# A minibinder against a RimJ/RimL family N-acetyltransferase

The binder covered a surface of short helices, loops and an adjoining sheet on a RimJ/RimL family protein N-acetyltransferase from Actinomycetes. All structures and binding effects described here were predicted by computation, and none was measured.

Target: MIWTVATATGRLVVREQLEPDDEPGLLELFAACDDWFEATTGGPSGPGDVQSLFYALPEGASFEDKRLFTIRDGEKIVGLIDAVLGHPHRTAVAVGLFLVAPSHRGRGVGAAVARVLLDEARESGLDTVTASAHNAWPPGQAFLRTLGFTVGPPAEPSGNRATAAGETPARRATLTLQP

Starting binder, 67 residues: MWKSPRDPEERYEAIREVIESFKERMKDSLSEEELEEIDEILEEMEENPGEDLLAYIFKLKEIFRRL

Structure prediction before any mutation:
């Protein structure tokens, strides 16, 4: 599916589904977001981080329920959303990543895109959205609160990132979708 | 970000597990031809462990798009 979203930076395109040809643009996006990667993982992004978009899942989730979205300004990828339908329960969706390039931050782009996608989720009959908010990345916590999420207490670091000492605590955030 | 291994060997095993789990969960929805295609992906992974692992995930996605 494709959405056109009017924003302060102009009309952006949100596209569901990634293609092999998107890998270079995703590498560029991740490199531009090294501030987020340094704060949340202790180091810069690498090619393995882009690869993980295509296969990484929360425990108990299924590959067929994974949904990937890009935010595009013309041909340039300026954001990425990684979500899993039906997790942690059948009427929920879990958001693993909501990333916006620095060039498009602080101007309401993330919120405008998020509201379009949240409306789609509600129209699809979903009642719950979960996300993670890292302690070391306050803009993420503020973003989720602006959208109406309740941000909970810190949890243990995410498991498959190899160093416990380098990973920062995240908070579970939850939004109940109202008809 | 979802959990993912940084060690190359662990990453190989994680991707292999994704493909195997997809095959098992979807086997009643997949044709004999599609099951054989997935088995060929797994065989190719074993024969080429240094290959670009993302290519195998895209092959799996192509099969899923047909469902």
């Amino acid at each position: 599916m494709i959405w056109t979203v009017a924003t302060a930076t102009g009309r952006l395109v949100v596209r569901e589904q990634l293609e092999p040809d998107d890998e270079p643009g995703l590498l560029e996006l991740f490199a531009a977001c090294d501030d987020w990667f340094e704060a949340t993982t202790g180091g810069p992004s690498g090619p393995g981080d882009v690869q993980s978009l295509f296969y990484a899942l929360p425990e108990g989730a299924s590959f067929e329920d994974k949904r990937l979205f890009t935010i595009r300004d013309g041909e340039k990828i300026v954001g990425l959303i990684d979500a899993v339908l039906g997790h942690p329960h059948r009427t929920a969706v879990a958001v693993g990543l909501f990333l916006v390039a620095p060039s498009h931050r602080g101007r309401g782009v993330g919120a405008a895109v998020a509201r379009v996608l949240l409306d789609e989720a509600r129209e699809s009959g979903l009642d719950t959205v979960t996300a993670s908010a890292h302690n070391a990345w306050p803009p993420g916590q503020a973003f989720l609160r602006t959208l109406g999420f309740t941000v909970g207490p810190p949890a243990e670091p995410s498991g498959n990132r190899a160093t416990a000492a380098g990973e920062t605590p995240a908070r579970r955030a939850t939004l109940t979708l109202q008809p | 970000m979802w959990k993912s291994p940084r060690d190359p060997e662990e990453r190989y095993e994680a991707i292999r597990e994704v493909i195997e789990s997809f095959k098992e969960r979807m086997k009643d929805s997949l044709s004999e031809e599609e099951l054989e295609e997935i088995d060929e992906i797994l065989e190719e992974m074993e024969e080429n462990p240094g290959e670009d692992l993302l290519a195998y995930i895209f092959k799996l996605k192509e099969i899923f798009r047909r469902l």

Initially, the binder's Met1 and Trp2 reached the target's sheet near Gly96, while its first and third helices lay across the target's Phe54, Tyr55, Phe63 and Glu64. Each variant was made by mutating the running best, beginning with this design.

## The first helix and the N-terminal loop

Versus the running best, a binder with isoleucine in place of Phe22 was predicted to bind far worse. The phenylalanine, in the first helix, had rested against the target's Phe63 and Glu64. The variant could not be placed reliably, so it is only an inference that a branched side chain substituted poorly for the flat ring.

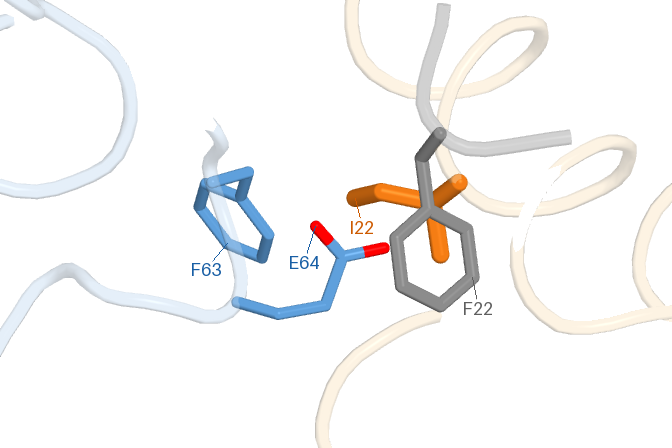
Isoleucine (orange) in place of the binder's Phe22 (gray), with the target's Phe63 and Glu64 in blue. The close-ups each come from a single predicted structure, whose polar contacts are dashed; the text goes by what most predictions agree on, which may be fewer bonds.

With asparagine in place of Met1, phenylalanine in place of Arg6 and histidine in place of Leu60, the predicted interaction was severely undermined. Met1 had touched the target's Trp36, Phe37, Asp49 and Leu97, Arg6 had grazed its Thr41, and Leu60 had met its Phe63. Two hydrophobic side chains became polar, but the variant's position was uncertain and no single mutation could be blamed.

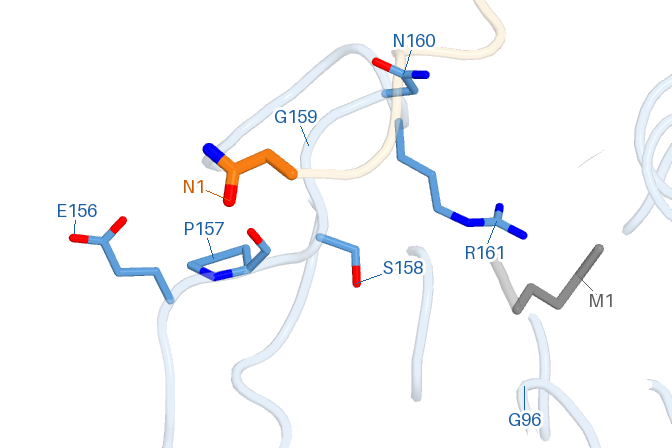
Asparagine in place of Met1, with the variant laid onto the earlier design's pose, near the target's Gly96 and Glu156 to Arg161.

In terms of binding the target, glutamate in place of Arg6 presumably left the binder on par with the running best. This loop position lost its faint contact with the target's Thr41, while the binder's Lys3 gained a salt bridge to the target's Asp49. The tolerated charge reversal suggested that Arg6 contributed little.

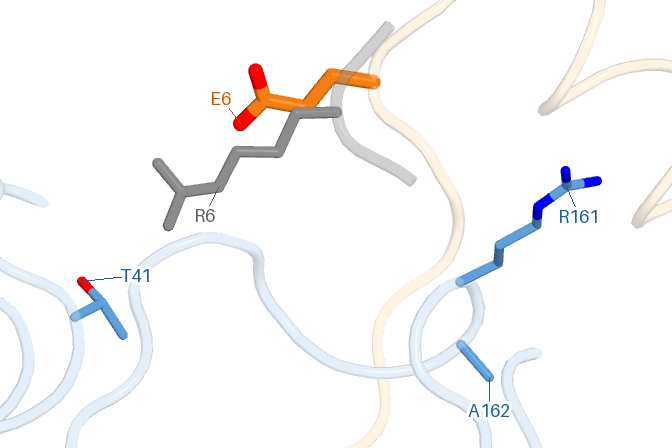
Glutamate in place of Arg6, with the target's Thr41, Arg161 and Ala162.

In the variant with glutamine in place of Phe22, the binder's predicted hold on the target was weaker. Again no dependable binding arrangement emerged. A flexible amide, like isoleucine, apparently could not stand in for the ring beside the target's Phe63 and Glu64.

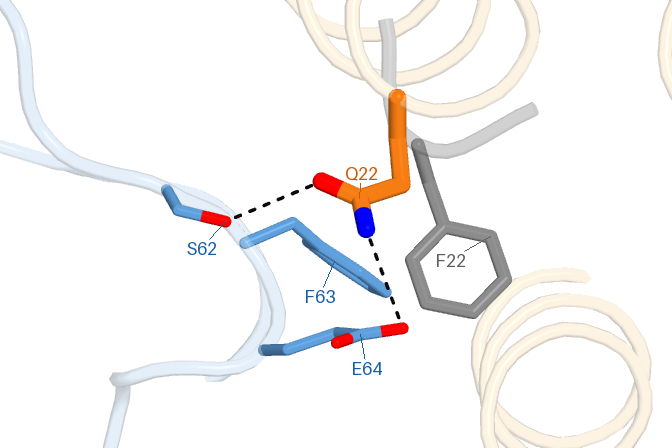
Glutamine in place of Phe22, with the target's Ser62, Phe63 and Glu64.

## The surface around the target's Phe54 and Tyr55

Versus the running best, a variant with threonine in place of Arg6, phenylalanine in place of Leu54 and histidine in place of Arg65 was expected to bind worse. The new ring at position 54, in the third helix, kept contact with the target's Phe54 but exchanged its Gln51 for Glu23. His65 lost the salt bridge to the target's Glu19, and Thr6 found no steady partner. These effects could not be separated.

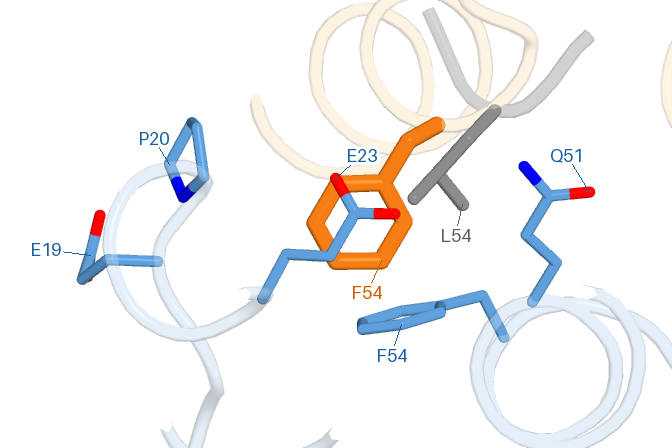
Phenylalanine in place of the binder's Leu54, with the target's Glu19, Pro20, Glu23, Gln51 and Phe54.

Due to tyrosine in place of Pro5, the modelled interaction was greatly reinforced. Proline had only brushed the target's Tyr55, whereas tyrosine lay against it and made a backbone hydrogen bond to the target's Ser52. The binder's Ser4 and Arg6 also engaged the target's Asp49, although Arg65 lost its salt bridge. An aromatic surface and a backbone freed from proline's constraints probably seated the loop better. This variant became the running best.

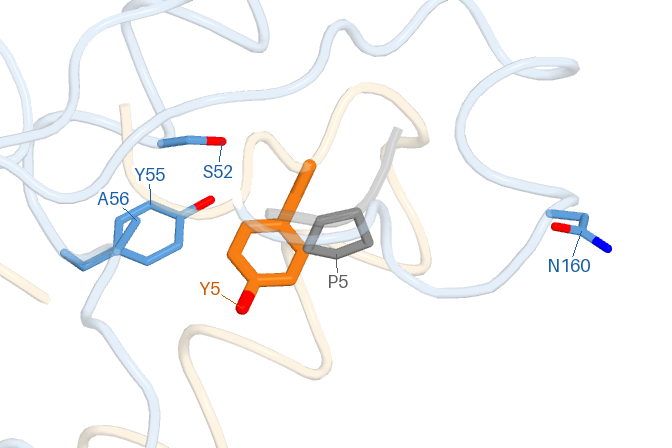
Tyrosine in place of Pro5, with the target's Ser52, Tyr55, Ala56 and Asn160.

## The N-terminal loop and its neighboring helices

In terms of binding, tryptophan in place of Met1, methionine in place of Trp2 and alanine in place of Arg25 presumably made the binder far inferior to the running best. Trp1 took over much of the pocket Trp2 had filled, including the target's Pro58, Val84 and Ala94, and Met2 moved to the target's Trp36. The backbone hydrogen bond to the target's Gly96 disappeared, as did Arg25's bonds to its Ser62 and Glu64. Either the shifted terminus or the missing arginine could have been responsible.

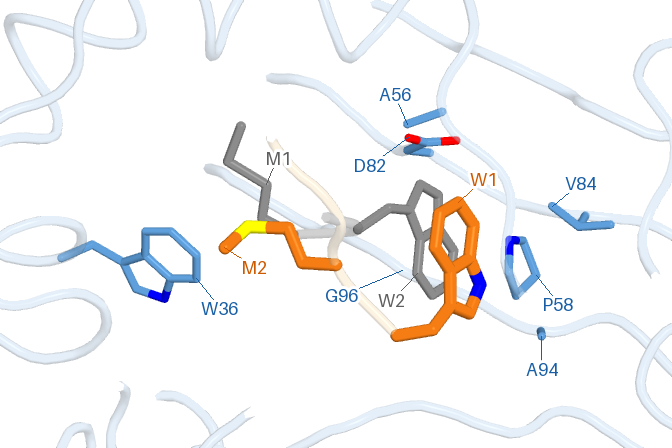
Tryptophan and methionine in place of Met1 and Trp2, with the old binder laid onto the new pose, near the target's Trp36, Pro58, Asp82 and Val84.

In the variant with lysine in place of Met1, alanine in place of Lys3 and valine in place of Ile15, the computed hold was weaker. Lys1 kept the backbone bond to the target's Gly96 and touched its Trp36 and Phe37, but lost its Asp49 and Leu97. Position 3 remained peripheral, and position 15 still met the target's Tyr55. A charge among hydrophobic residues was a plausible cause, though it was not tested alone.

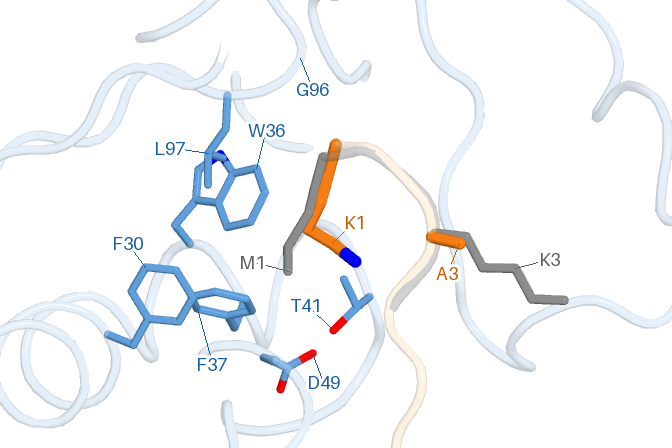
Lysine and alanine in place of Met1 and Lys3, with the target's Phe30, Trp36, Phe37, Asp49, Gly96 and Leu97.

Versus the running best, a variant with histidine in place of Arg6, valine in place of Ile15 and serine in place of Phe64 was predicted to bind better. His6 gave up the salt bridge to the target's Asp49, Val15 stayed on its Tyr55, and Ser64 left its Phe63 and only skimmed its Glu64. The binder's Met1 and Met26 gained contacts with the target's Phe30 and Glu64, respectively, but the contacts did not clearly explain the improvement. All three mutations were carried forward.

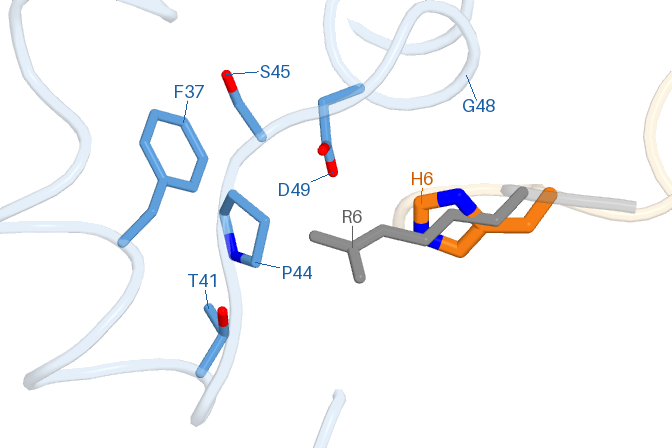
Histidine in place of Arg6, with the target's Phe37, Thr41, Gly48 and Asp49.

## The helices across the target's aromatic residues

Due to lysine in place of Leu54, the predicted interaction was undermined. Leucine had nestled among the target's Gln51, Phe54 and Tyr55. Lysine kept only Phe54 of these and formed a salt bridge with the target's Glu23, which the binder's like-charged Asp52 also approached. The ion pair apparently did not repay the lost packing.

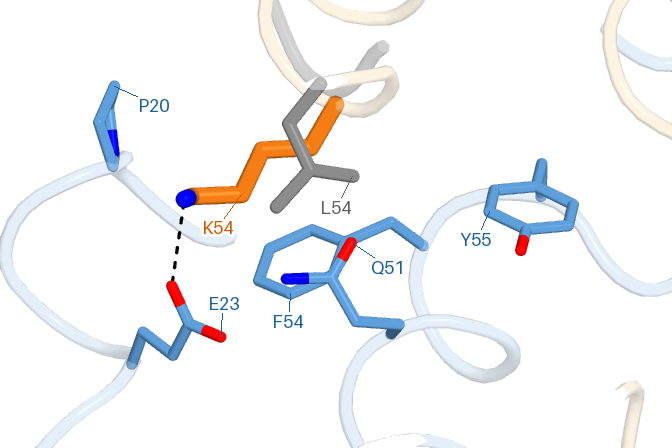
Lysine in place of the binder's Leu54, with the target's Glu23, Gln51, Phe54 and Tyr55.

For binding, tyrosine in place of Phe22 presumably left the binder level with the running best. The new ring stayed against the target's Glu64, though no longer against its Phe63. Given the isoleucine and glutamine results, the position seemed to need an aromatic ring and to tolerate a hydroxyl. Phenylalanine was retained.

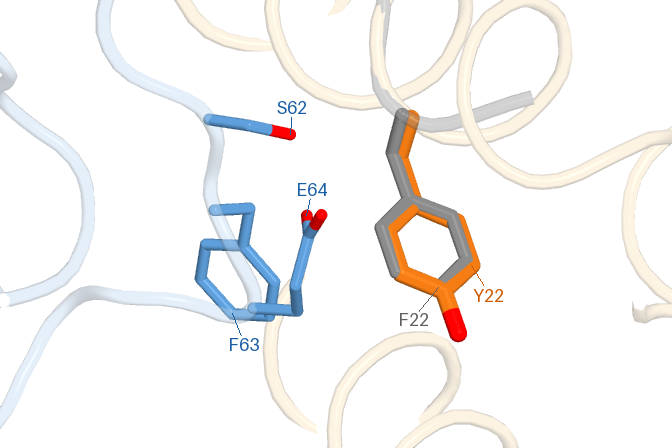
Tyrosine in place of Phe22, with the target's Ser62, Phe63 and Glu64.

In the variant with histidine in place of Lys61, the modelled hold was essentially unchanged. Both side chains reached from the third helix to the target's Gln17 and Phe63. Histidine added a hydrogen bond to Gln17 without evident benefit, and it was not adopted.

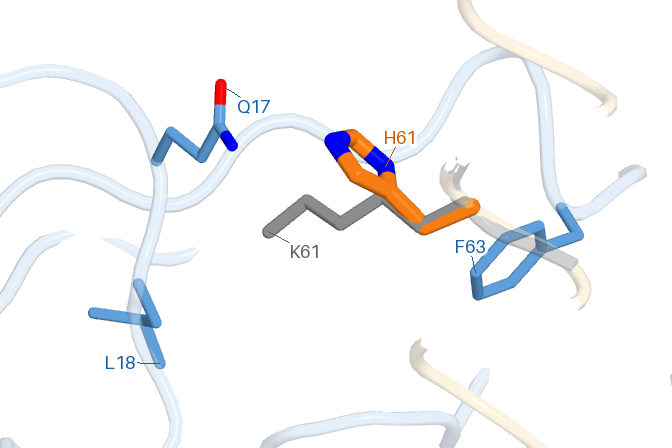
Histidine in place of Lys61, with the target's Gln17, Leu18 and Phe63.

Versus the running best, a binder with glutamine in place of Val18 was expected to bind far worse. Valine had sat against the target's Phe63. Glutamine instead touched the target's Tyr55 and hydrogen-bonded to its backbone. The longer, polar side chain probably fitted poorly where a compact hydrophobic one had covered an aromatic ring.

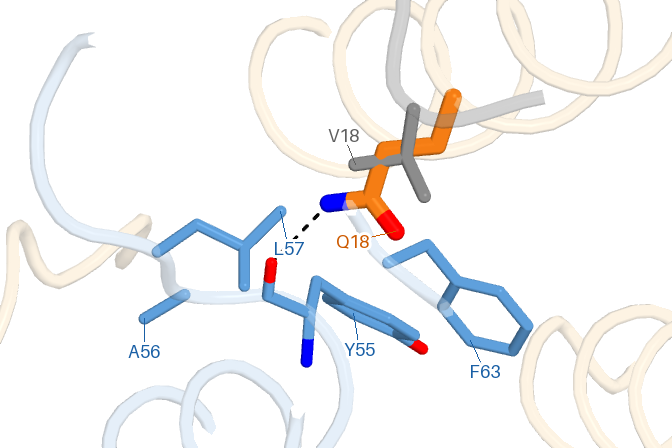
Glutamine in place of the binder's Val18, with the target's Tyr55, Ala56, Leu57 and Phe63.

Due to leucine in place of Arg11, the computed interaction was sharply undermined. This first-helix arginine had made only light contact with the target's Gly48, Gln51 and Tyr55, and leucine still grazed the last two. The binder's Leu54 lost contact with Tyr55, but such small changes did not account for so large an effect.

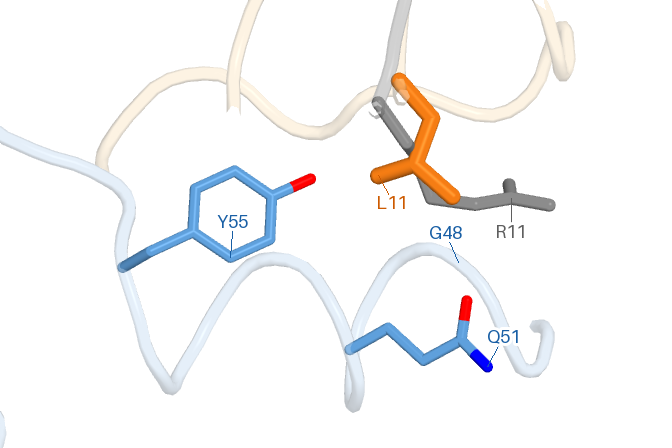
Leucine in place of Arg11, with the target's Gly48, Gln51 and Tyr55.

## The edges of the interface and the N-terminal pocket

In terms of binding, asparagine in place of Met26 presumably made the binder superior to the running best. Methionine had simply leaned on the target's Glu64, whereas asparagine hydrogen-bonded to it, and the binder's Arg25 regained its hydrogen bond to the target's Ser62. A short hydrogen-bond donor likely suited the acidic neighbor better. The mutation was kept.

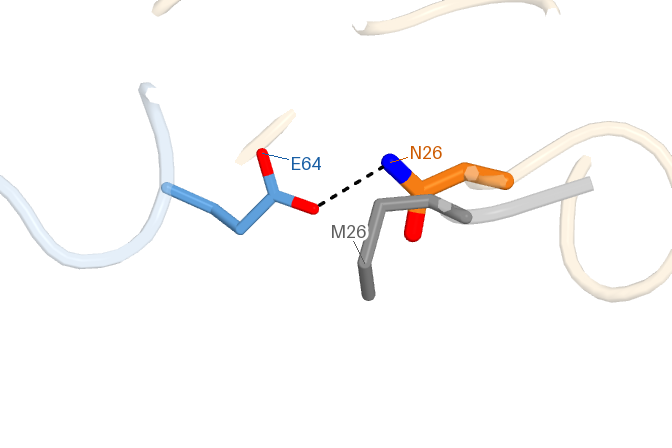
Asparagine in place of Met26, with the target's Glu64.

In the variant with arginine in place of His6, the predicted hold was about the same. Histidine had skimmed the target's Gly48 and Asp49, and arginine merely brushed its Thr41. The reversion suggested that histidine had not driven the earlier three-mutation gain, although it remained in the design.

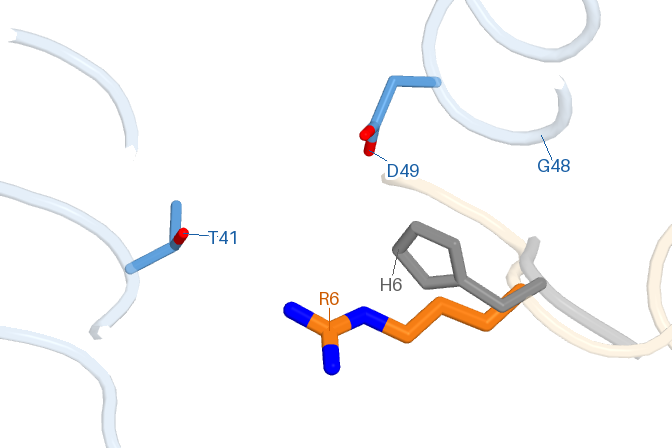
Arginine in place of His6, with the target's Thr41, Gly48 and Asp49.

Versus the running best, a binder with aspartate in place of Glu34 was predicted to bind about equally well. Neither acid made lasting contact with the target from this second-helix position, and glutamate stayed.

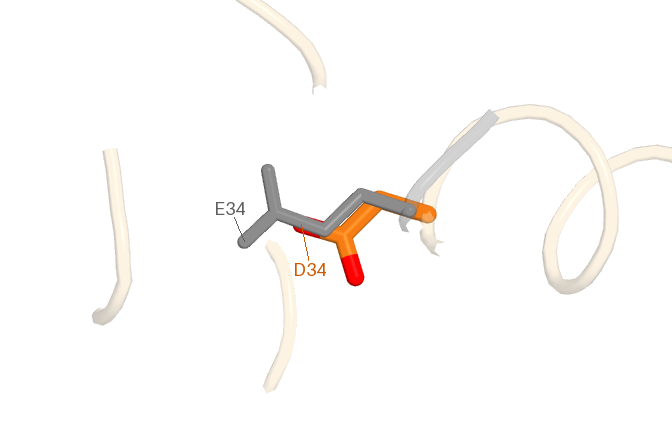
Aspartate in place of Glu34, with no target residue close enough to be drawn.

Due to tyrosine in place of Trp2, the modelled interaction was undermined. Tryptophan had contacted the target's Ala56, Leu57, Pro58, Val84, Ala94, Val95 and Gly96 and hydrogen-bonded to its Asp82. Tyrosine reached only Ala56 and Gly96, suggesting that the smaller ring underfilled the pocket.

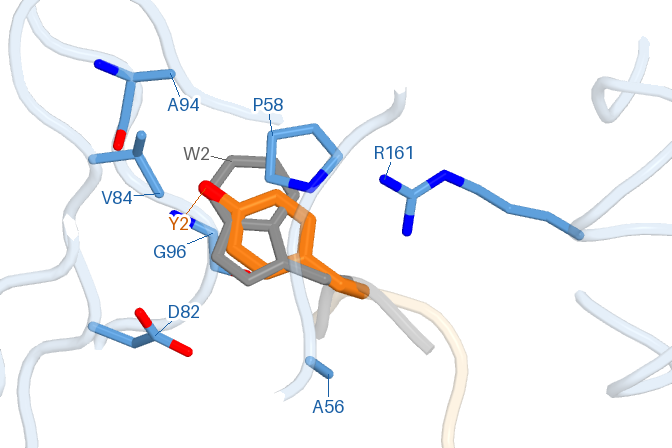
Tyrosine in place of Trp2, with the target's Ala56, Pro58, Asp82, Val84, Ala94 and Gly96.

## The final interface

The best design overall carried Tyr5, His6, Val15, Asn26 and Ser64. It was predicted to bind far better than the starting binder, with a confidently modelled interface.

Final binder: MWKSYHDPEERYEAVREVIESFKERNKDSLSEEELEEIDEILEEMEENPGEDLLAYIFKLKEISRRL

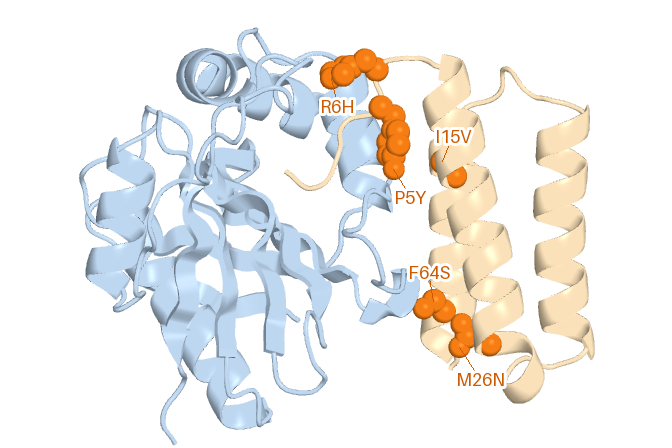
The final complex, with the target in pale blue, the binder in pale orange and the side chains that differ from the start as orange spheres.

The predictions favored a binder with tryptophan at position 2, filling the pocket beside the target's Asp82, and tyrosine at position 5, against the target's Tyr55. Methionine at position 1 was also preferred, though it was never mutated alone. On the helices, they favored compact hydrophobic side chains at positions 18 and 54, facing the target's Phe63 and Phe54 respectively, and an aromatic ring at 22. Asn26 and the neighboring Arg25 supplied polar partners for the target's Glu64, and Arg11 mattered despite its sparse contacts. Binder positions 6, 34 and 61 tolerated the single mutations tried.

The predictions argued against a smaller ring at position 2, leucine at 11, a nonaromatic residue at 22, and polar side chains at 18 or 54, even when these formed a new hydrogen bond or salt bridge.